# Side-chain requirements of a nanobody against a Runella nucleotidyltransferase domain

The target was a polymerase beta nucleotidyltransferase domain-containing protein from Runella, possibly a single domain of it: MQSLTTIIQYLENSLFFQTYNLEKIGIFGSVAREEDANDLDLLIDGDPSDFKKWIQFKEKIEADLAIKVDIMFEKYADPIILYRAKKDLIYATRH

The starting binder was a nanobody (VHH): DVQLQASGGGSVQAGGSLRLSCVASQNISNALGLGWYRQVPGSQRERVALIYRDQIRYAGSVEGRFTISRDNAKNSIYLQMNNLKPEDSAVYYCRAVWTNDYWGQGTQVTVSS

In silico complex, binder last:
């Protein structure tokens, strides 16, 4: 299991943010809490209808990190679920 | 080689306060992450507080009671622990992350009911 720090450093690759047109990627759930985790939960400010982009995004991360990735799209998320996710949320950002 | 020296632990009655300190042998101003973790014997180490760049997070069990802070001029990381409970009893470890992770030796906190 990659650590939170390793995952953040992976995501903060500048080519990765440019490739998927992202300014930030939120990490929440067990990985963000540094607890044992079976999946990597990500919060994205993006349009889920951009189907090929998000499949490629998800599959690239899954291949590189050997972990299942679950994506939540901020604008389309259930407000209660989003509120709970935001309590743990740590952003990887382009710098 | 980076060294982290943790201190400030001790015994206190429930409801009391303690302030933990951690001094680094390296400049912490550019650290990616600074944190406090705790462990009781027989359990895995759990995160208590984290500073990652400008983002601060706390374990739910300590939120509102504990405050992590840093003093870059003194290369120091602090944990202010208020309204302590017996379940806060543990060895507390500071952590600093640059390209590598570094851990302090631990300082024991014991809270009596």
């Amino acid at each position: 299991m990659q650590s939170l720090t390793t995952i953040i450093q992976y995501l903060e690759n500048s080519l990765f943010f440019q490739t998927y047109n992202l300014e930030k990627i939120g990490i929440f759930g067990s990985v963000a809490r540094e607890e044992d985790a079976n999946d990597l939960d990500l919060l994205i400010d993006g349009d889920p209808s951009d189907f090929k982009k998000w499949i490629q995004f998800k599959e690239k991360i899954e291949a590189d990190l050997a972990i299942k990735v679950d994506i939540m799209f901020e604008k389309y998320a259930d407000p209660i679920i989003l509120y709970r996710a935001k309590k743990d949320l740590i952003y990887a950002t382009r710098h | 080689d980076v060294q982290l020296q943790a201190s400030g632990g001790g015994s206190v009655q429930a409801g009391g306060s303690l302030r933990l300190s951690c001094v680094a042998s390296q400049n912490i101003s550019n650290a990616l992450g600074l944190g406090w973790y705790r462990q009781v014997p027989g359990s895995q180490r759990e995160r208590v507080a984290l500073i990652y760049r400008d983002q601060i997070r706390y374990a739910g069990s300590v939120e509102g009671r504990f405050t992590i802070s840093r003093d870059n001029a003194k290369n120091s990381i602090y944990l202010q622990m208020n309204n302590l409970k017996p379940e806060d009893s543990a060895v507390y470890y500071c952590r600093a992350v640059w390209t590598n992770d570094y851990w302090g030796q631990g300082t024991q906190v014991t809270v009596s009911s």

The site comprised the target's first helix (including Thr5, Ile8, Gln9 and Glu12), its Ala32 to Glu34 segment, and its Lys86 to Tyr91 stretch. Numbering is sequential along each chain and follows no antibody scheme.

Initially, binder Tyr37 and Arg47 in the framework and Arg95 in CDR3 converged on target Glu34. From CDR2, Tyr52 and Arg53 engaged target Glu12, while Gln55 and Arg57 hydrogen-bonded to the target backbone at Tyr91 and Leu89, respectively.

Each trial mutated the best binder so far, termed the template. All structures and effects on binding were computed, not measured, and reflect a structure prediction model's assessment of the interface.

## Trial 1: p.Ala31Ser/p.Val97Glu

Binder Ala31 in CDR1 had no stable contact, whereas Val97 in CDR3 rested against target Thr5. The pair of mutations came out ahead in the prediction and entered the template. Ser31 remained unengaged, but Glu97 kept the packing and added a hydrogen bond to Thr5. Pairing a carboxylate with that hydroxyl plausibly helped, although neither mutation was tested alone.

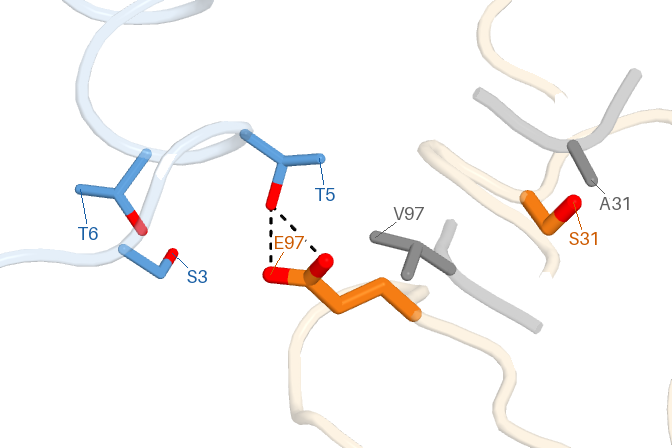
Binder p.Val97Glu and p.Ala31Ser with target Ser3, Thr5 and Thr6, showing old side chains in gray, new ones in orange and target residues in blue. Throughout, dashed lines are the polar contacts of just the one model drawn; some don't hold up in repeat predictions, and the text doesn't count them.

## Trial 2: p.Ser29Pro/p.Leu32Phe/p.Trp98Tyr/p.Thr99Ser

Of these CDR1 and CDR3 residues, only Leu32 had a consistent partner, target Gln9. The modelled interface improved, and all four mutations were carried forward. Pro29 and Phe32 made no lasting contact, but Tyr98 now lay against Gln9 and hydrogen-bonded to it through its own backbone, with Ser99 grazing it. Binder Arg53 also reached target His95, and binder Glu97 bonded to target Ser3. CDR3 may have settled better along the helix, though no single mutation could be credited.

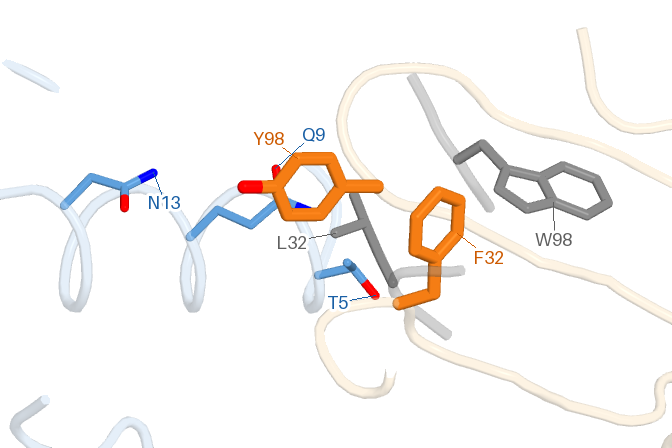
Binder p.Trp98Tyr and p.Leu32Phe with target Thr5, Gln9 and Asn13.

## Trial 3: p.Tyr52Trp/p.Tyr98Leu

Binder Tyr52 packed against target Ile8 and hydrogen-bonded to Glu12, while binder Tyr98 held target Gln9. Replacing both brought a large predicted loss. The nanobody could not be placed reliably, so new contacts were unknown. Tryptophan is bulkier than tyrosine and lacks its hydroxyl, which may have disrupted the fit beside Glu12.

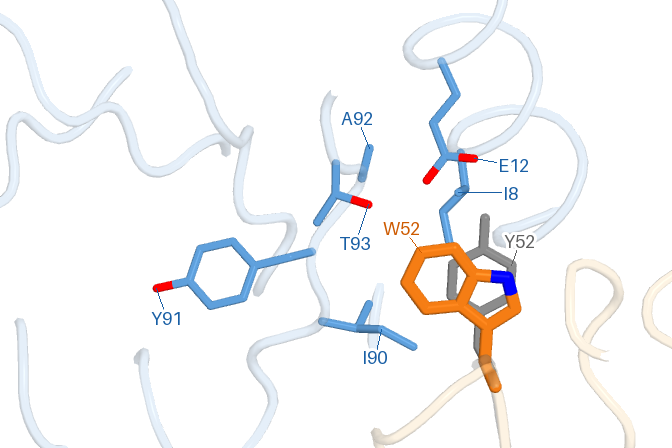
Binder p.Tyr52Trp overlaid on the template pose, near target Ile8, Glu12 and Tyr91.

## Trial 4: p.Gly33Glu/p.Gln55Glu

Gly33 in CDR1 only brushed target Thr5; binder Gln55 lay against target Ile90 and Tyr91 and bonded to the latter's backbone. The variant came out far behind in the prediction, with no dependable binding arrangement. Glutamate lacks the amide hydrogen-bond donor of glutamine, and at position 33 it may have crowded the helix. Either could have contributed.

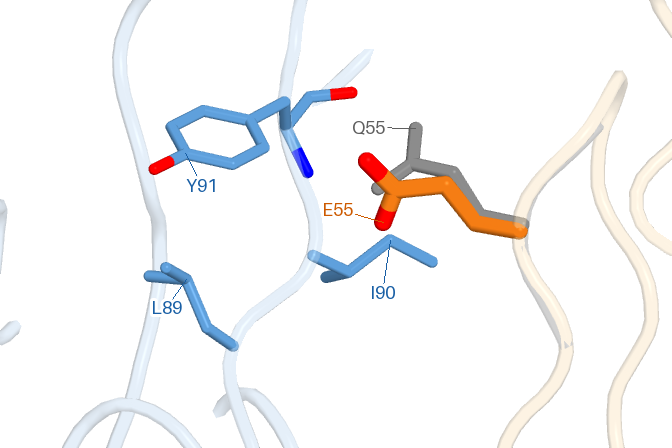
Binder p.Gln55Glu overlaid on the template pose, beside target Leu89, Ile90 and Tyr91.

## Trial 5: p.Gly33Asp/p.Arg57Tyr/p.Glu97Gln/p.Ser99Thr

Binder Arg57 bonded to the backbone of target Leu89, and binder Glu97 to target Ser3 and Thr5. Binder Gly33 and Ser99 lightly met target Thr5 and Gln9, respectively. This set was predicted to be very harmful, and the docking became uncertain. Disturbed hydrogen bonds or a charge introduced beside Thr5 were possible causes that could not be separated.

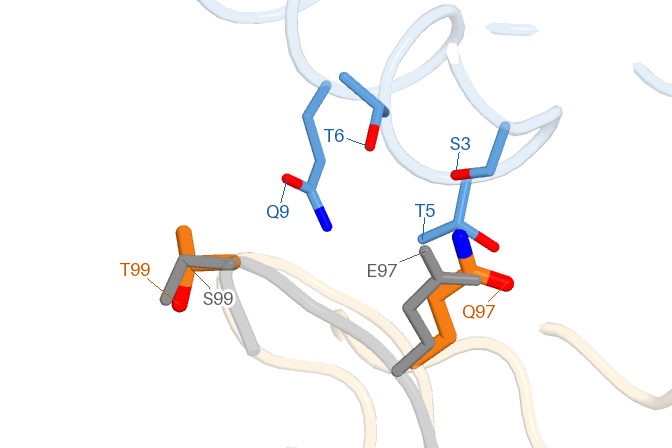
Binder p.Glu97Gln and p.Ser99Thr overlaid on the template pose, with target Ser3, Thr5, Thr6 and Gln9.

## Trial 6: p.Tyr52Trp/p.Ser99Ala

Binder Tyr52, the partner of target Ile8 and Glu12, was mutated together with binder Ser99, at the fringe of target Gln9. The modelled interface deteriorated sharply, leaving no trustworthy pose. Since trial 3 also contained Trp52, suspicion fell on the larger ring, although it was never tested alone.

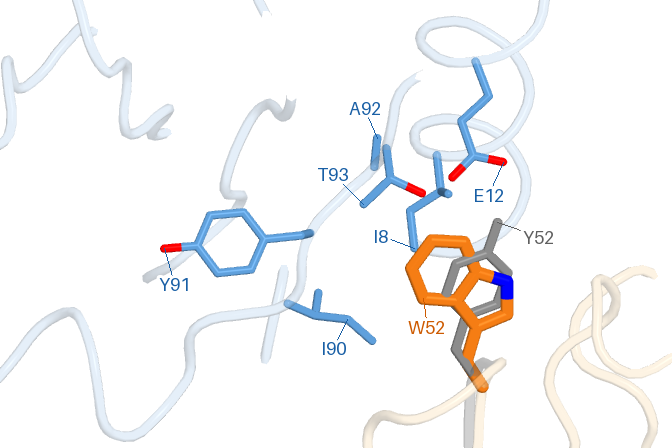
Binder p.Tyr52Trp superposed on the template pose, with target Ile8, Glu12 and Ile90 to Thr93.

## Trial 7: p.Ser31Pro/p.Leu50Tyr/p.Arg57Asp/p.Arg95His

In the binder, Ser31 skimmed target Gln9, Leu50 leaned on target Ile90, Arg57 bonded to target Leu89, and Arg95 formed a salt bridge with target Glu34. A large predicted loss followed, and the complex was poorly defined. Aspartate cannot replace arginine as a hydrogen-bond donor, and mostly neutral histidine is a weak partner for glutamate, so several anchors may have failed together.

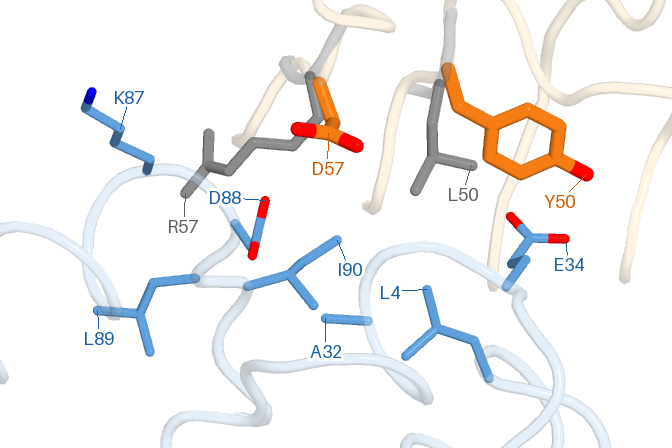
Binder p.Arg57Asp and p.Leu50Tyr overlaid on the template pose, near target Glu34, Asp88, Leu89 and Ile90.

## Trial 8: p.Ser31Pro/p.Tyr52Asp/p.Arg53Ser/p.Arg57Lys

Binder Tyr52 and Arg53 shared target Glu12 and also contacted target Ile8 and His95, respectively. Binder Ser31 lay near target Gln9, and binder Arg57 bonded to target Leu89. The prediction put this variant far behind and gave no reliable placement. Removing the partners of Glu12 while setting an acid beside it may have turned attraction into repulsion.

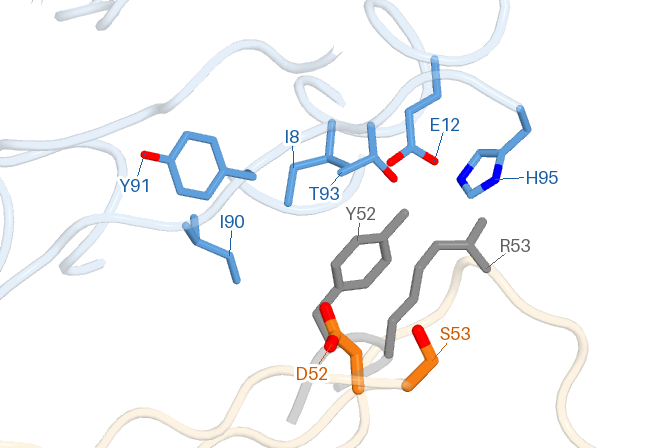
Binder p.Arg53Ser and p.Tyr52Asp overlaid on the template pose, near target Ile8, Glu12 and His95.

## Trial 9: p.Ser31Thr/p.Gly33Ala/p.Arg53Lys/p.Arg57Ser

Binder Ser31 and Gly33 had marginal contacts with the helix, whereas Arg53 engaged target Glu12 and His95, and binder Arg57 the target's Leu89 backbone. The combination was predicted to be harmful. Lys53 kept the salt bridge but lost His95, and Ser57 only grazed target Lys87, Asp88 and Ile90. Thr31 and Ala33 made little or no contact, and binder Glu97 approached the like-charged target Glu34. The thinner CDR2 contacts offered one plausible explanation.

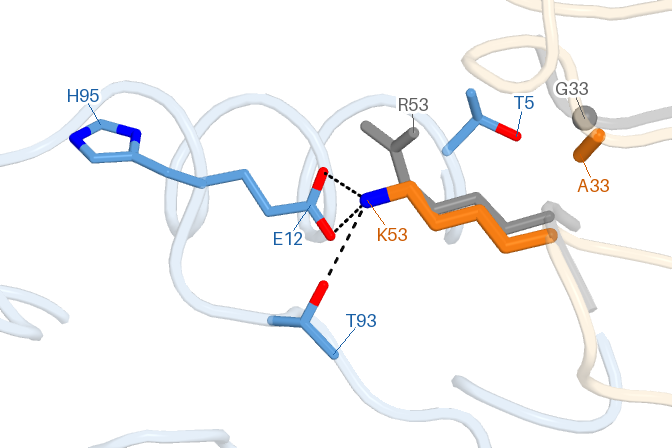
Binder p.Arg53Lys and p.Gly33Ala with target Thr5, Glu12, Thr93 and His95.

## Trial 10: p.Gly33Val

Lacking a side chain, binder Gly33 scarcely reached target Thr5. Valine produced a predicted gain and was adopted into the template. It packed against Thr5, probably filling a small gap with nonpolar surface. The gain came despite binder Glu97 lying close to the negative charge of target Glu34.

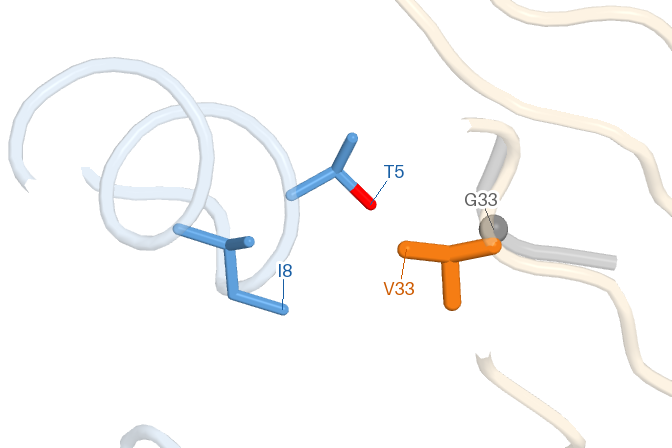
Binder p.Gly33Val with target Thr5 and Ile8.

## Trial 11: p.Tyr52Lys

Binder Tyr52, still contacting target Ile8 and Glu12, was here mutated alone. The predicted loss was large, and no credible pose emerged. Lysine could in principle pair with Glu12, so complementary charge was apparently insufficient. Together with the tryptophan and aspartate variants, this suggested a need for tyrosine's particular combination of ring and hydroxyl.

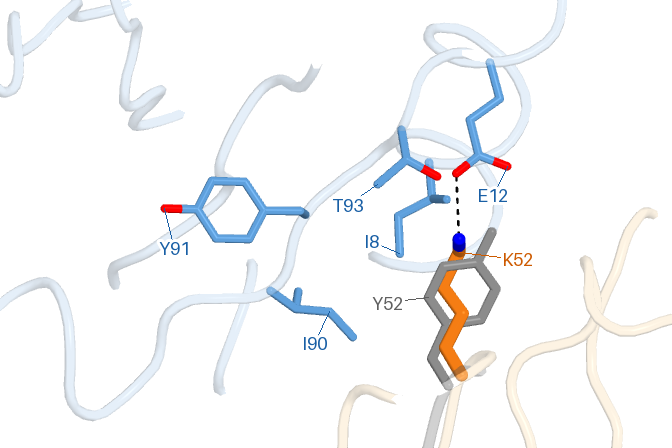
Binder p.Tyr52Lys with target Ile8, Glu12, Ile90 and Tyr91.

## Trial 12: p.Val33His

Binder Val33 sat against target Thr5. With histidine in its place, the modelled interface deteriorated greatly. Yet His33 touched both target Thr5 and Ile8, binder Leu50 met target Ile90, and binder Glu97 was no longer close to target Glu34. These contacts did not explain the result, although the polar ring may have been too large for the space.

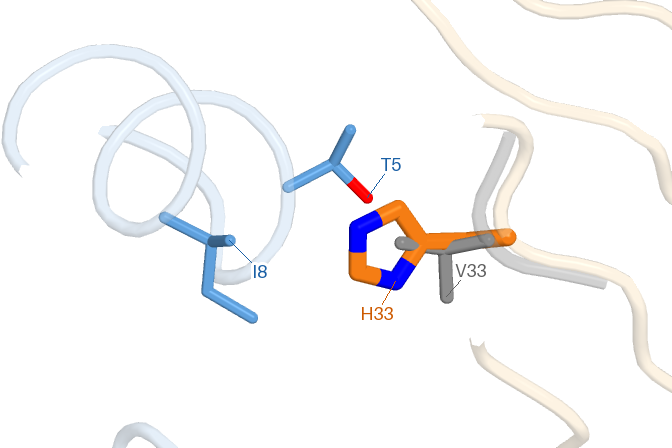
Binder p.Val33His with target Thr5 and Ile8.

## Trial 13: p.Tyr98Ser

Binder Tyr98 engaged target Gln9 through packing and a backbone hydrogen bond. Serine was predicted to be harmless but offered no clear advantage, so the template kept tyrosine. Ser98 made only glancing contact with target Thr5 and Gln9, implying that the tyrosine's interactions were dispensable in this background.

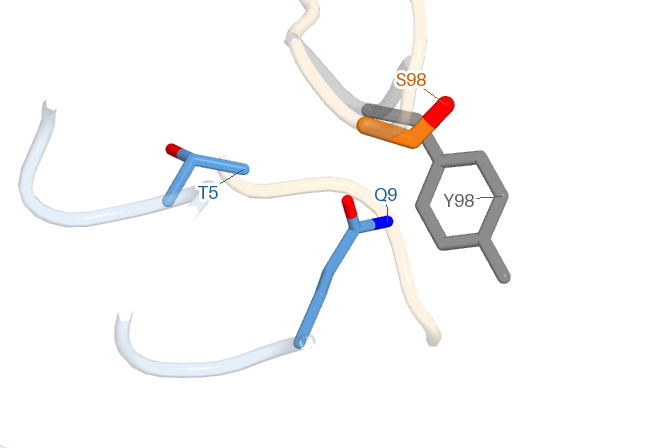
Binder p.Tyr98Ser with target Thr5 and Gln9.

## Trial 14: p.Pro29Ser/p.Val33Leu/p.Tyr98Trp/p.Ser99Thr

In the binder, Pro29 had no regular partner, Val33 met target Thr5, Tyr98 held target Gln9, and Ser99 brushed it. The variant fell far behind in the prediction. Ser29, Trp98 and Thr99 reproduced their predecessors' contacts, while Leu33 additionally reached target Leu4 and binder Glu97 lost its bond to target Ser3. Leucine may have wedged the binder away from the start of the helix, but its effect was not isolated.

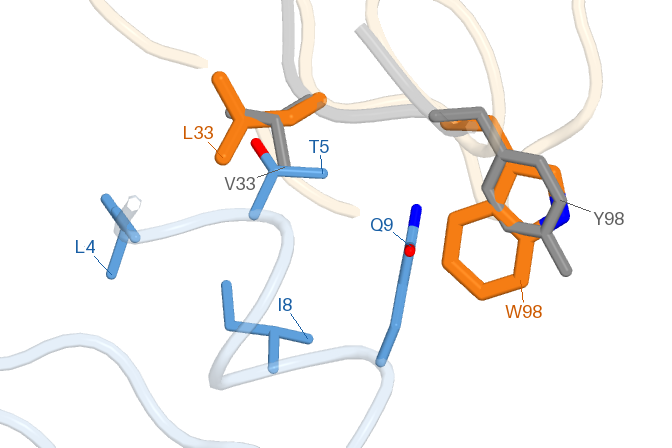
Binder p.Val33Leu and p.Tyr98Trp with target Leu4, Thr5, Ile8 and Gln9.

## Trial 15: p.Val33Ile

This mutation added one carbon to binder Val33, which rested on target Thr5. It was predicted to be strongly harmful. Ile33 still contacted Thr5, but the hydrogen bond from binder Glu97 to target Ser3 disappeared. A tight size limit would fit all the larger residues tried at position 33.

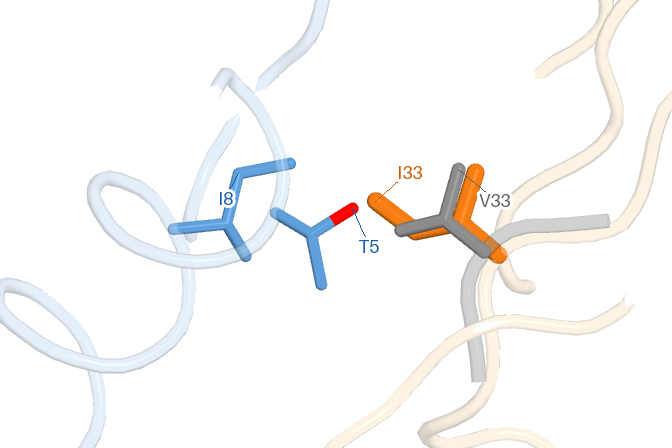
Binder p.Val33Ile with target Thr5 and Ile8.

## Trial 16: p.Arg53Ala/p.Ser99Glu

Binder Arg53 formed a salt bridge with target Glu12, and binder Ser99 just reached target Gln9. The result was a predicted loss. Ala53 had no persistent contact, while Glu99 remained as peripheral as serine. The missing charge pair was the more visible cause, though a contribution from Glu99 could not be excluded.

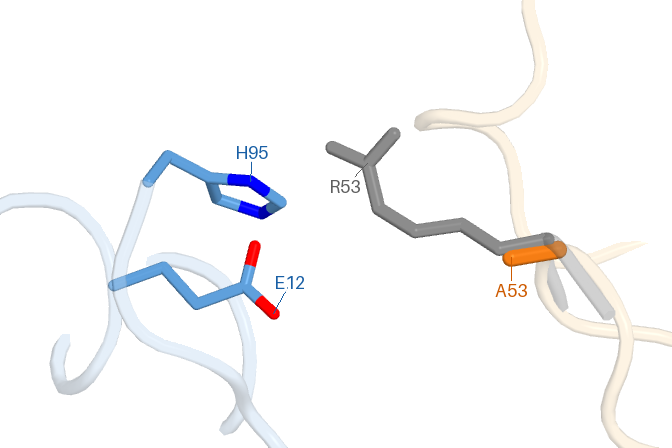
Binder p.Arg53Ala with target Glu12 and His95.

## Trial 17: p.Ser99Gly

Binder Ser99, in faint contact with target Gln9, was changed on its own. Glycine came out far behind in the prediction. The faint contact persisted, but neighbouring Tyr98 lost its backbone hydrogen bond to Gln9. Because trial 13 lost that bond without penalty, greater flexibility of CDR3 seemed a likelier reason than the bond itself.

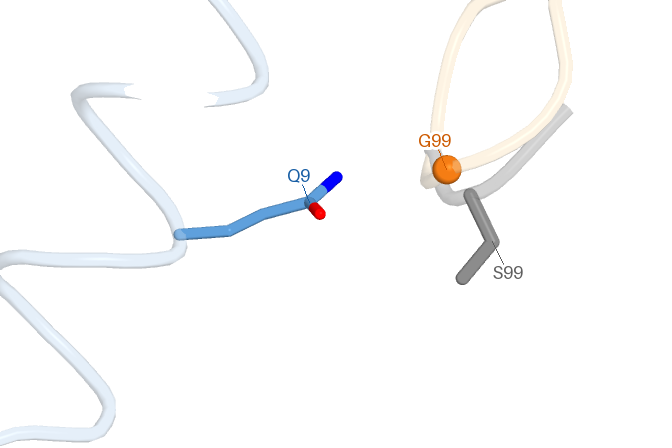
Binder p.Ser99Gly with target Gln9.

## The resulting design and the preferences of the target

The best design was that of trial 10, which also carried the mutations of trials 1 and 2 and came out far ahead of the start in the prediction: DVQLQASGGGSVQAGGSLRLSCVASQNIPNSFVLGWYRQVPGSQRERVALIYRDQIRYAGSVEGRFTISRDNAKNSIYLQMNNLKPEDSAVYYCRAEYSNDYWGQGTQVTVSS

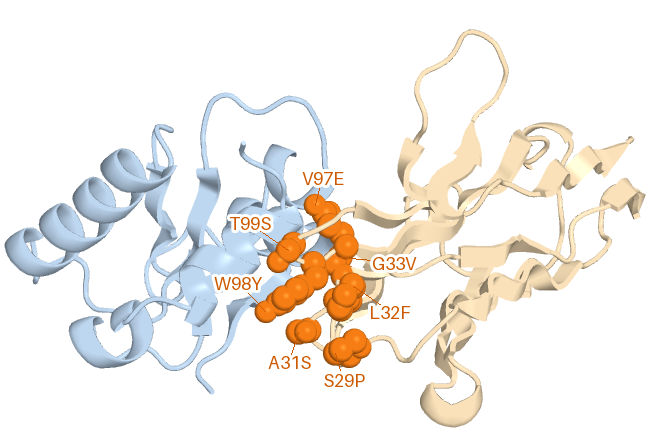
The final complex, with the target in pale blue, the binder in pale orange and side chains differing from the start as orange spheres.

Its interface was modelled with confidence. Binder Tyr37, Arg47 and Arg95 surrounded target Glu34 with hydrogen-bond donors and positive charge, while binder Gln55 and Arg57 used long polar side chains to cover target Ile90 and bond to the adjacent backbone. None was mutated alone, so the case for keeping them rested mainly on these contacts.

Along the target helix, the predictions favored tyrosine at binder position 52, spanning target Ile8 and Glu12, and probably arginine at 53 to pair with Glu12. Against target Thr5 they favored compact, nonpolar valine at binder position 33 and, less certainly, glutamate at 97, which also bonded to target Ser3. Binder position 98 accepted tyrosine or serine, whereas 99 preferred serine to glycine. The predictions argued against replacing Tyr52, exceeding the size of valine at 33, loosening CDR3 with glycine at 99, or stripping the target's glutamates of their positive partners.